User: A phenylalanine on a helix of this DUF1878 family protein meets a cluster of side chains from the strands of an 88-residue minibinder. How do mutations in the binder affect the pairing?

Target: MVNTLESLTEPLIRIRLELLYTELLECHPEYNQLSAETDQYFKTLRDALPDQLQHTVFLYEDAQFSLQSILERSIYIQGFKDALQLFSELQNSSI

Starting binder: SLSLEDYEYEEIEIESPEDIEAFFRRAGLPEERAKKLRKFLRKNIGKDLSVRAYQLEPNRILYLVYAGDEVIASISSVSGIFKIIILQ

Predicted starting complex, target first:
């Protein structure tokens, strides 16, 4: 199960994602507006749900964030692989 | 099951600003992105604050912040990346 590439890239991915989230919150007004709207919609749903569904809505939100995290990491890794492939092809063509 | 009632949790009492900082260190909350949460918790110390930490998977923790019986904030942690929702 141990993968040297995964071991080296996981801390890098974490750092890069944290910087990107920070940049979105500070520098992307539409992201900030949608994030705030999403949080308000979540609060509205939580307030309207019966007591037996209260914990379920938090689990739903957590699961959605977990799905997003999987996609983000997959996209980052794929973009890196694509860039390496592009550079490799450009190197071969320029010779 | 699909309910938090099926999960065990650890409860963390928050009675002082020092307890907030201990919680942040324990959870690994990022300093910049969690600034609003820190301020929010400081404002609410007198309201019977506690945190329930649910270990949903080895790399997934859900923290629910309670004021008495009411959840006032939710923090999802996935492999050290956080989503914070303040519900007040």
């Amino acid at each position: 199960m141990v993968n040297t590439l995964e071991s080296l890239t996981e801390p890098l991915i974490r750092i890069r994602l944290e910087l990107l989230y920070t940049e979105l919150l500070e520098c992307h007004p539409e992201y900030n507006q949608l994030s705030a709207e999403t949080d308000q919609y979540f609060k509205t749903l939580r307030d309207a749900l019966p007591d037996q569904l209260q914990h379920t809505v938090f689990l739903y939100e957590d699961a959605q964030f977990s799905l997003q995290s999987i996609l983000e990491r997959s996209i980052y890794i794929q973009g890196f692989k694509d860039a390496l492939q592009l550079f490799s092809e450009l190197q071969n063509s320029s010779i | 099951s699909l309910s938090l009632e099926d999960y065990e949790y650890e409860e963390i009492e928050i009675e002082s600003p020092e307890d907030i900082e201990a919680f942040f260190r324990r959870a690994g909350l990022p300093e910049e992105r969690a600034k609003k949460l820190r301020k929010f918790l400081r404002k609410n110390i007198g309201k019977d604050l506690s945190v329930r930490a649910y270990q949903l998977e080895p790399n997934r923790i859900l923290y629910l912040v309670y004021a008495g019986d009411e959840v006032i904030a939710s923090i999802s942690s996935v492999s050290g990346i956080f989503k914070i929702i303040i519900l007040q």

Model: That residue is the target's Phe58, part of a helical site mixing hydrophobic and charged groups. All structures and binding outcomes here come from a model, and none is measured.

User: The first step changes leucine 87 to tyrosine. This loop leucine rests against the target's Phe42, Lys43, Arg46 and Phe58.

Model: Predicted binding is reduced. Tyr87 keeps the other neighbours but loses Arg46, and binder Ser74 leaves Phe58. The larger, rigid ring probably fits less well than leucine.

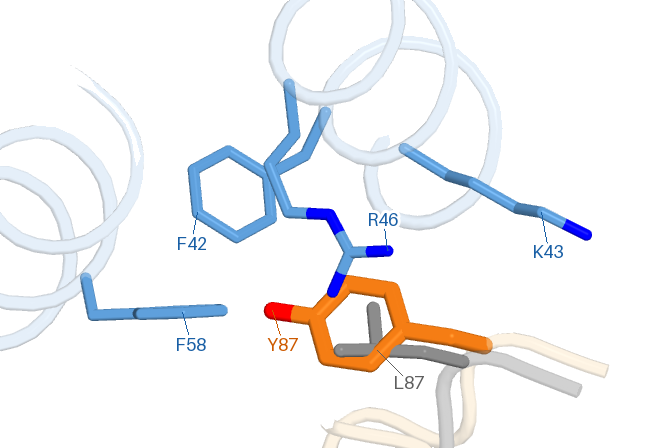
Leucine 87 to tyrosine beside Phe42, Lys43, Arg46 and Phe58, with the old side chain gray, the new one orange and target residues blue. Throughout, dashed lines are the polar contacts of just the one model drawn; some don't hold up in repeat predictions, and the text doesn't count them.

User: What about isoleucine 81 to valine? This strand residue lies against target Arg14 and Tyr21.

Model: Predicted binding is essentially unchanged, so the starting design remains the current lead. Val81 keeps those partners and touches target Leu17, while binder Lys83 packs less against Glu61. A slightly smaller branched side chain seems sufficient.

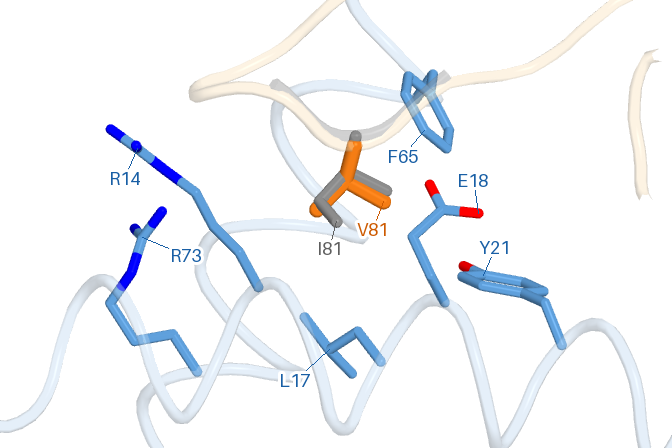
Isoleucine 81 to valine, with target residues including Arg14, Leu17 and Tyr21.

User: Next is leucine 87 to lysine, again beside the target's Phe42, Lys43, Arg46 and Phe58.

Model: It ranks far lower, and the model cannot place the binder reliably. Lysine would bring positive charge near Lys43 and Arg46 while offering the rings less hydrophobic surface. Together with the tyrosine result, this suggests a preference for a medium-sized aliphatic residue.

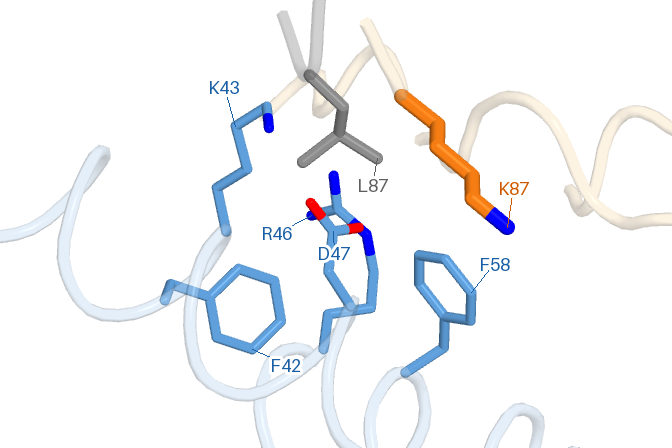
Leucine 87 to lysine among target Phe42, Lys43, Arg46, Asp47 and Phe58.

User: And serine 3 to glutamate, in a loop that only grazes target Leu59?

Model: This outperforms the start in silico and becomes the current lead. Glu3 also just grazes Leu59, so the contacts do not explain the gain.

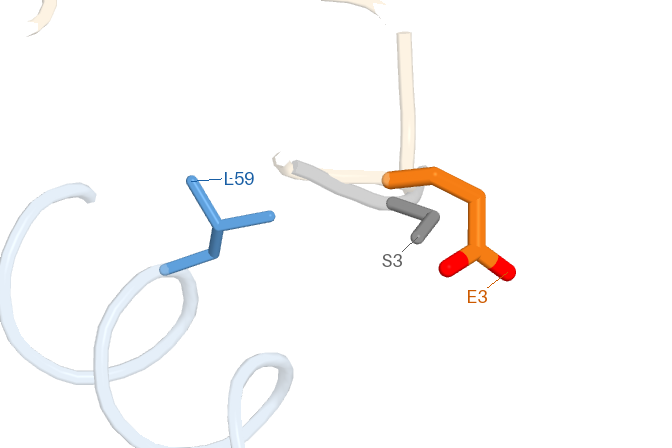
Serine 3 to glutamate near target Leu59.

User: Now valine 71 to aspartate together with lysine 83 to valine. Val71 touches target Phe58, while Lys83 lies along Phe65 and forms a salt bridge with Glu61.

Model: The pair is expected to be a much weaker binder, with no dependable bound arrangement. Putting a charge against an aromatic ring could be costly, as could removing a salt bridge, but this step cannot separate them.

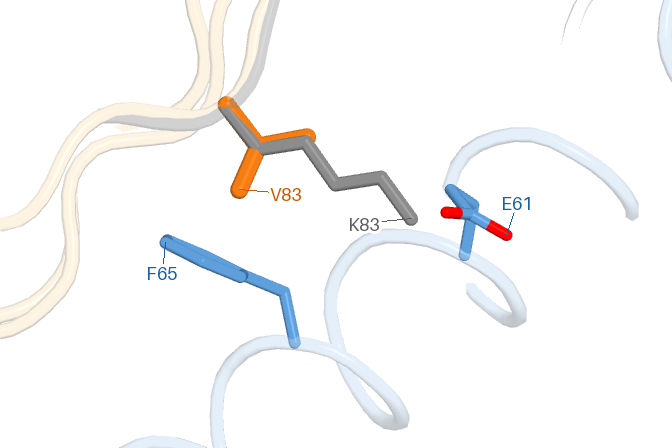
Lysine 83 to valine, overlaid on the earlier design's pose, with target Glu61 and Phe65.

User: How about glutamate 5 to aspartate with valine 71 to phenylalanine? Glu5 brushes target His55, and Val71 sits against Phe58.

Model: Predicted binding is much weaker, and the binder's placement is uncertain. A ring may be too bulky for position 71, though neither mutation is tested alone.

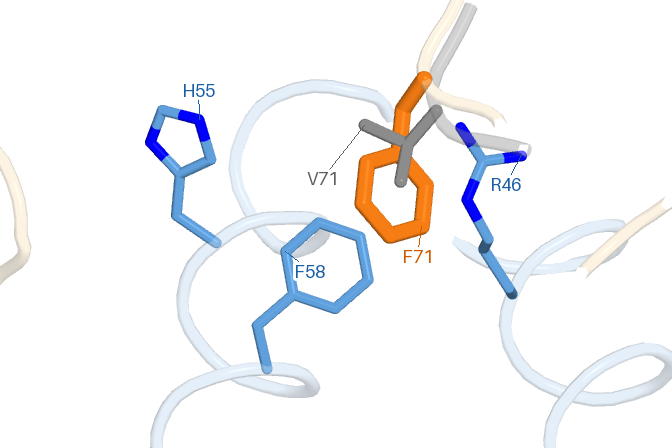
Valine 71 to phenylalanine near target Arg46, His55 and Phe58.

User: The next step pairs leucine 4 to phenylalanine with leucine 62 to asparagine. Leu4 contacts target His55 and Leu59, and binder Leu62 contacts Phe58.

Model: It underperforms the current lead by a wide margin in silico. Phe4 keeps the same partners, but Asn62 leaves Phe58 and only skims target Asp62. New hydrogen bonds, from binder Ser76 to Glu61 and from the Ser79 backbone to Arg73, do not compensate. Lost hydrophobic cover on Phe58 is a plausible cause, although Phe4 may contribute.

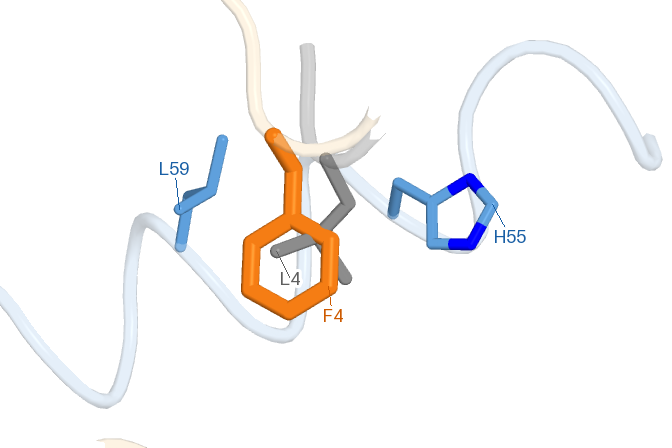
Leucine 4 to phenylalanine beside target His55 and Leu59.

User: What happens with serine 74 to asparagine, another strand position touching target Phe58?

Model: The ranking hardly moves. Asn74 still meets the ring, while binder Leu62 loses its contact there. A modestly larger polar residue appears tolerated, without displacing the current lead.

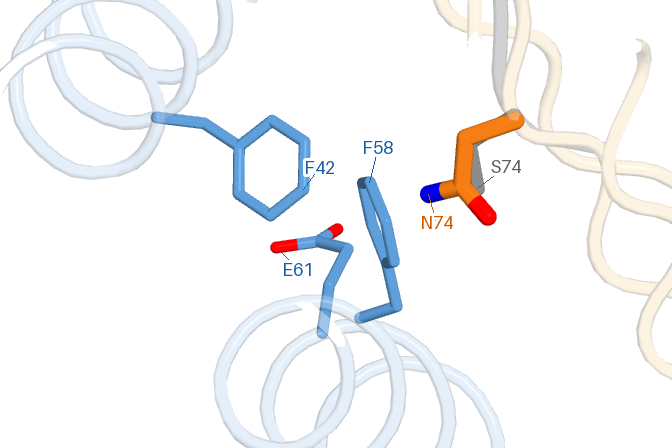
Serine 74 to asparagine with target Phe42, Phe58 and Glu61.

User: Then isoleucine 81 to alanine? In the current lead, the isoleucine touches target Arg14, Leu17 and Tyr21.

Model: This ranks lower. Ala81 gives up those partners and touches Phe65 instead. The binder's loop around Pro30, Glu32 and Arg33 also loses contacts with target Glu18, Glu26 and Thr22. Valine apparently has enough bulk to hold this region in place, whereas a methyl group does not.

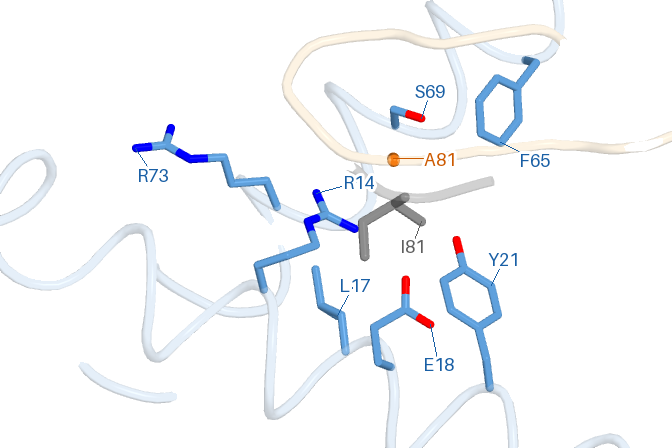
Isoleucine 81 to alanine, with target residues including Arg14, Leu17, Tyr21 and Phe65.

User: Consider arginine 60 to tyrosine. This strand arginine forms a salt bridge with target Asp62, and both touches and hydrogen-bonds to Ser66.

Model: Predicted binding is sharply reduced, and no trustworthy complex emerges. Tyrosine can form hydrogen bonds but lacks a positive charge, so the pairing with Asp62 is probably important.

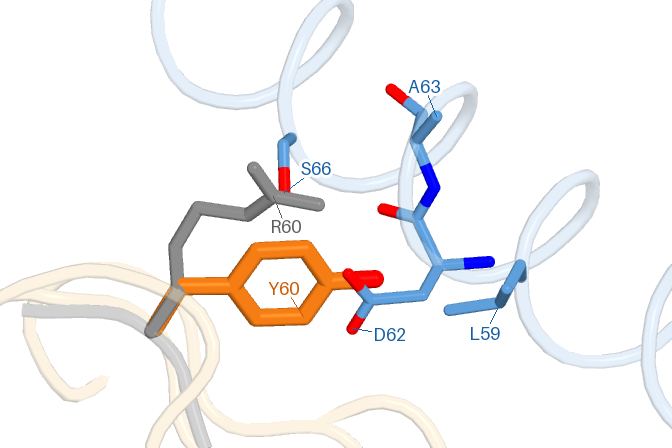
Arginine 60 to tyrosine, overlaid on the earlier design's pose, with target Leu59, Asp62, Ala63 and Ser66.

User: What of leucine 56 to isoleucine plus valine 78 to tyrosine? Both are on strands, Leu56 against target Leu59 and Val78 against Phe65, Ser66 and Ser69.

Model: Predicted binding is improved, and both mutations enter the current lead. Tyr78 keeps valine's partners and extends to Ile70. Ile56 only brushes Leu59 and Asp62, while binder Leu62 gains contact with that aspartate. The ring's broader coverage of the helix may explain the gain, but the credit belongs to the pair.

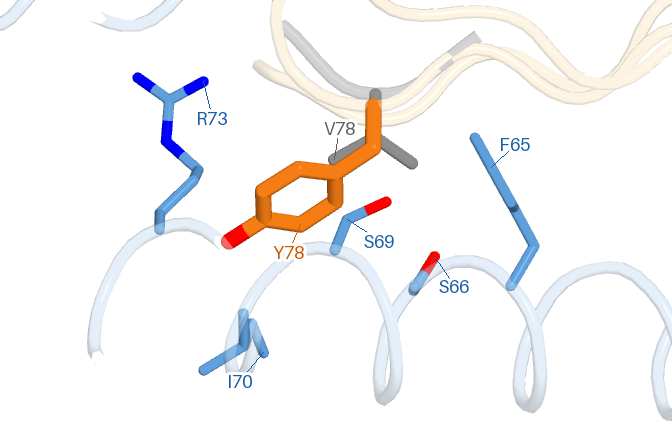
Valine 78 to tyrosine with target Phe65, Ser66, Ser69, Ile70 and Arg73.

User: Next, serine 76 to valine. The serine hydrogen-bonds to target Asp62 and lies against it and Phe65.

Model: It ranks about level with the current lead, which stays. Val76 loses the hydrogen bond but touches Glu61, Asp62 and Phe65. Binder Leu62 leaves Asp62, and backbone hydrogen bonds appear from Tyr78 to target Arg73 and from Leu87 to Lys43. The gains and losses may cancel.

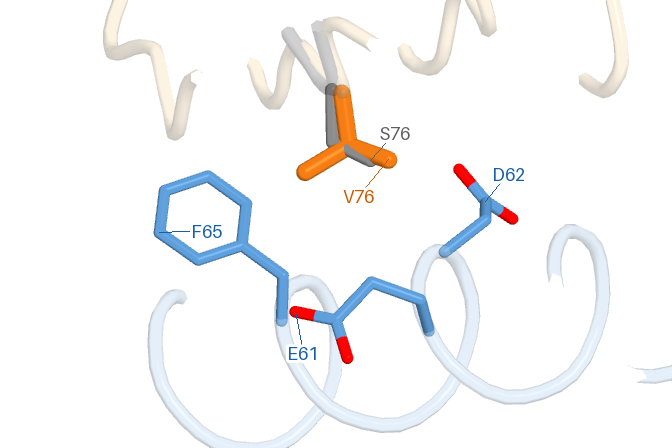
Serine 76 to valine beside target Glu61, Asp62 and Phe65.

User: And glutamine 88 to glutamate, at the binder's C-terminus, in marginal contact with target Lys43?

Model: There is no clear change in predicted binding. Glu88 stays on the fringe of Lys43 without forming a salt bridge, so its charge probably adds little.

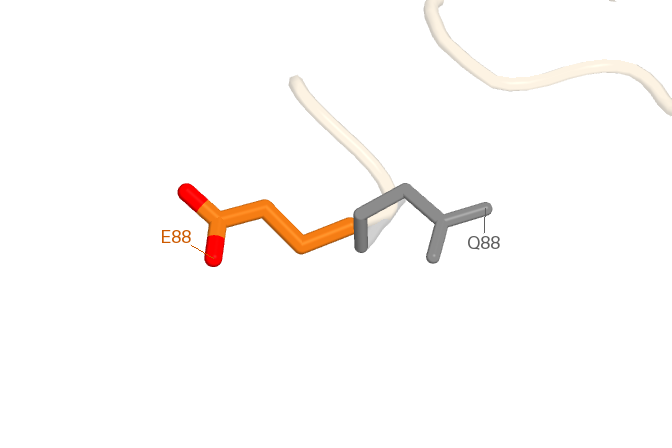
Glutamine 88 to glutamate, with no target residue near enough to be drawn.

User: Now arginine 60 to histidine with serine 74 to phenylalanine. Arg60 engages target Asp62 and Ser66, and Ser74 touches Phe58.

Model: This variant ranks far lower. His60 hydrogen-bonds to Asp62 and Ser66, but the salt bridge is gone. Phe74 reaches Phe42, Phe58, Glu61 and Asp62, and binder Ile81 gains Phe65. Meanwhile binder Leu62 leaves Phe58, Tyr78 leaves Phe65 and Arg33 leaves Thr22. Lost charge, crowding by the new ring, or both could be responsible.

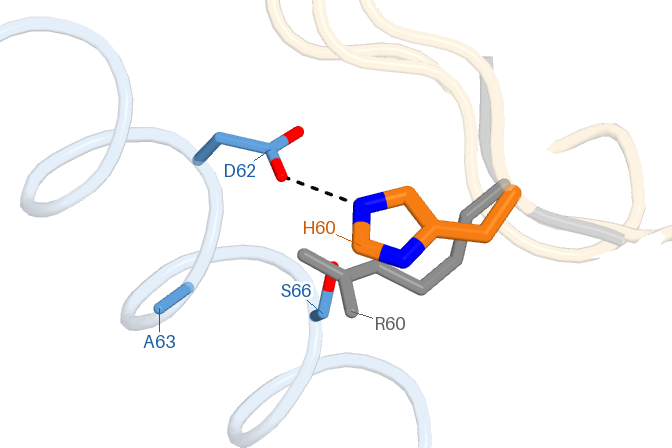
Arginine 60 to histidine with target Asp62, Ala63 and Ser66.

User: What about glutamate 5 to lysine? In the current lead, this loop glutamate hydrogen-bonds to target His55.

Model: The two perform about equally in silico, so Glu5 stays. Lys5 makes no lasting contact with the target, suggesting that the hydrogen bond contributes little.

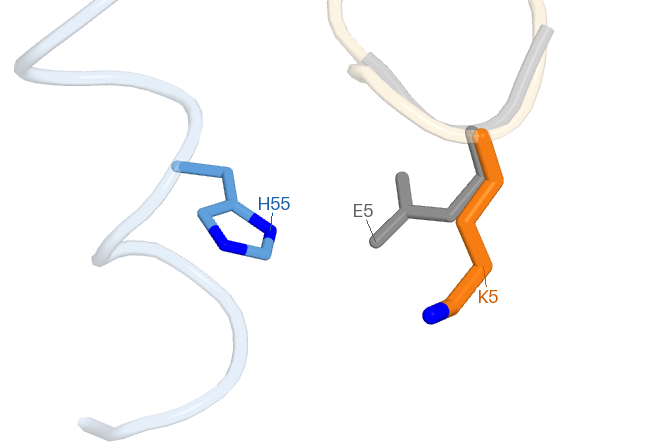
Glutamate 5 to lysine near target His55.

User: How does glutamate 32 to arginine fare? This loop residue touches target Thr22 and sits close to Glu26.

Model: Predicted binding is stronger, making this the current lead. Arg32 keeps the Thr22 contact and forms a salt bridge with Glu26. Turning repulsion between two acids into attraction is the likely reason.

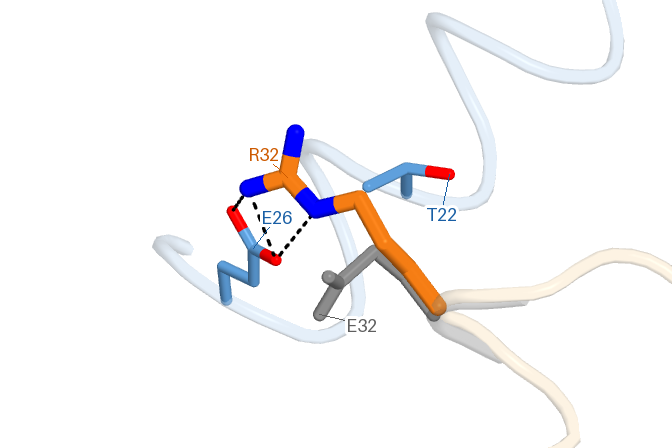
Glutamate 32 to arginine with target Thr22 and Glu26.

User: Next comes arginine 60 to asparagine with isoleucine 85 to valine. Arg60 holds target Asp62 and Ser66, and Ile85, on a strand, contacts Asp39, Phe42 and Glu61.

Model: The result is expected to be a far weaker binder, and its position on the target is unresolved. Asparagine lacks arginine's charge and reach, which fits the other replacements at 60, but the smaller Val85 may also matter.

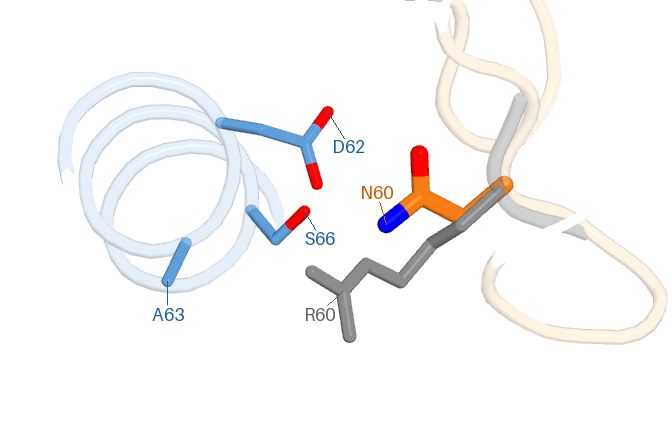
Arginine 60 to asparagine, overlaid on the earlier design's pose, with target Asp62, Ala63 and Ser66.

User: And isoleucine 86 to valine, a strand residue that scarcely reaches target Lys43?

Model: Predicted binding is about the same, and the current lead stands. Val86 hydrogen-bonds to Lys43 through the backbone, so its side chain probably matters little to the interface.

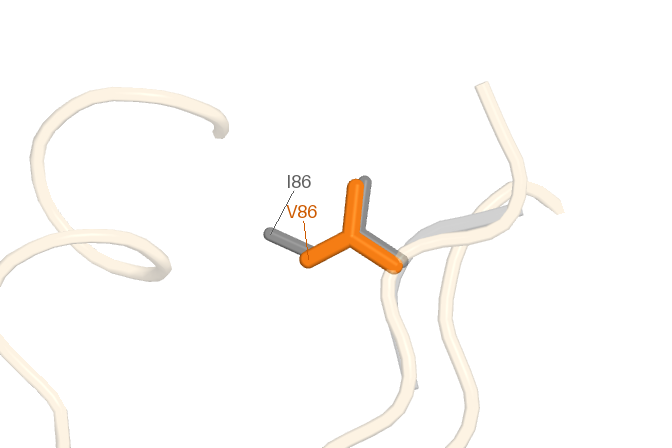
Isoleucine 86 to valine, with no target residue within drawing range.

User: Which design is best overall?

Model: The one carrying serine 3 to glutamate, glutamate 32 to arginine, leucine 56 to isoleucine and valine 78 to tyrosine. It ranks far higher than the start, and its interface is predicted with confidence.

Final binder: SLELEDYEYEEIEIESPEDIEAFFRRAGLPERRAKKLRKFLRKNIGKDLSVRAYQIEPNRILYLVYAGDEVIASISSYSGIFKIIILQ

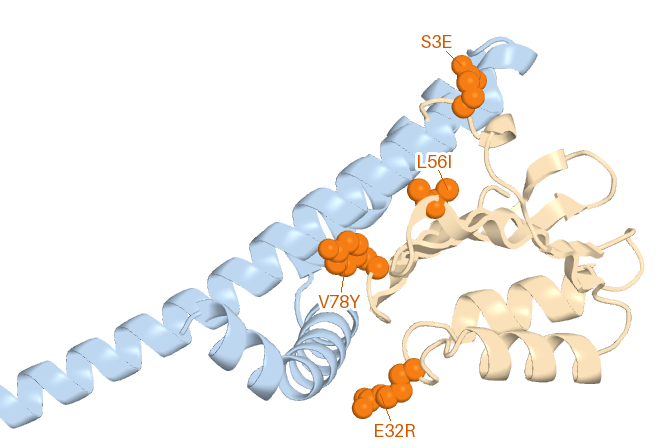
The final complex, with the target pale blue, the binder pale orange and side chains that differ from the start as orange spheres.

User: So what does this target want from a binder?

Model: The predictions favor moderately sized hydrophobic residues around target Phe58 and Phe42: binder Leu62, Leu64, Val71, Ile85 and Leu87. The evidence is clearest at 87, since 62, 71 and 85 change only in pairs and 64 is untested. Position 81 needs a side chain like isoleucine or valine against target Arg14, Leu17 and Tyr21. Tyrosine at 78, along the helix from Phe65 to Ile70, is favored in combination with Ile56.

They also favor positive charges facing the target's acids: Arg60 at Asp62 and Arg32 at Glu26, with Arg33 at Glu18 and Lys83 at Glu61 retained but not tested alone. Glu3 is favored for no evident reason, while binder positions 5, 74, 76, 86 and 88 tolerate some change.

They argue against replacing Arg60, shrinking 81 to alanine, putting lysine or tyrosine at 87, and leaving an acid beside target Glu26. More tentatively, they discourage new charges or bulky rings around Phe58.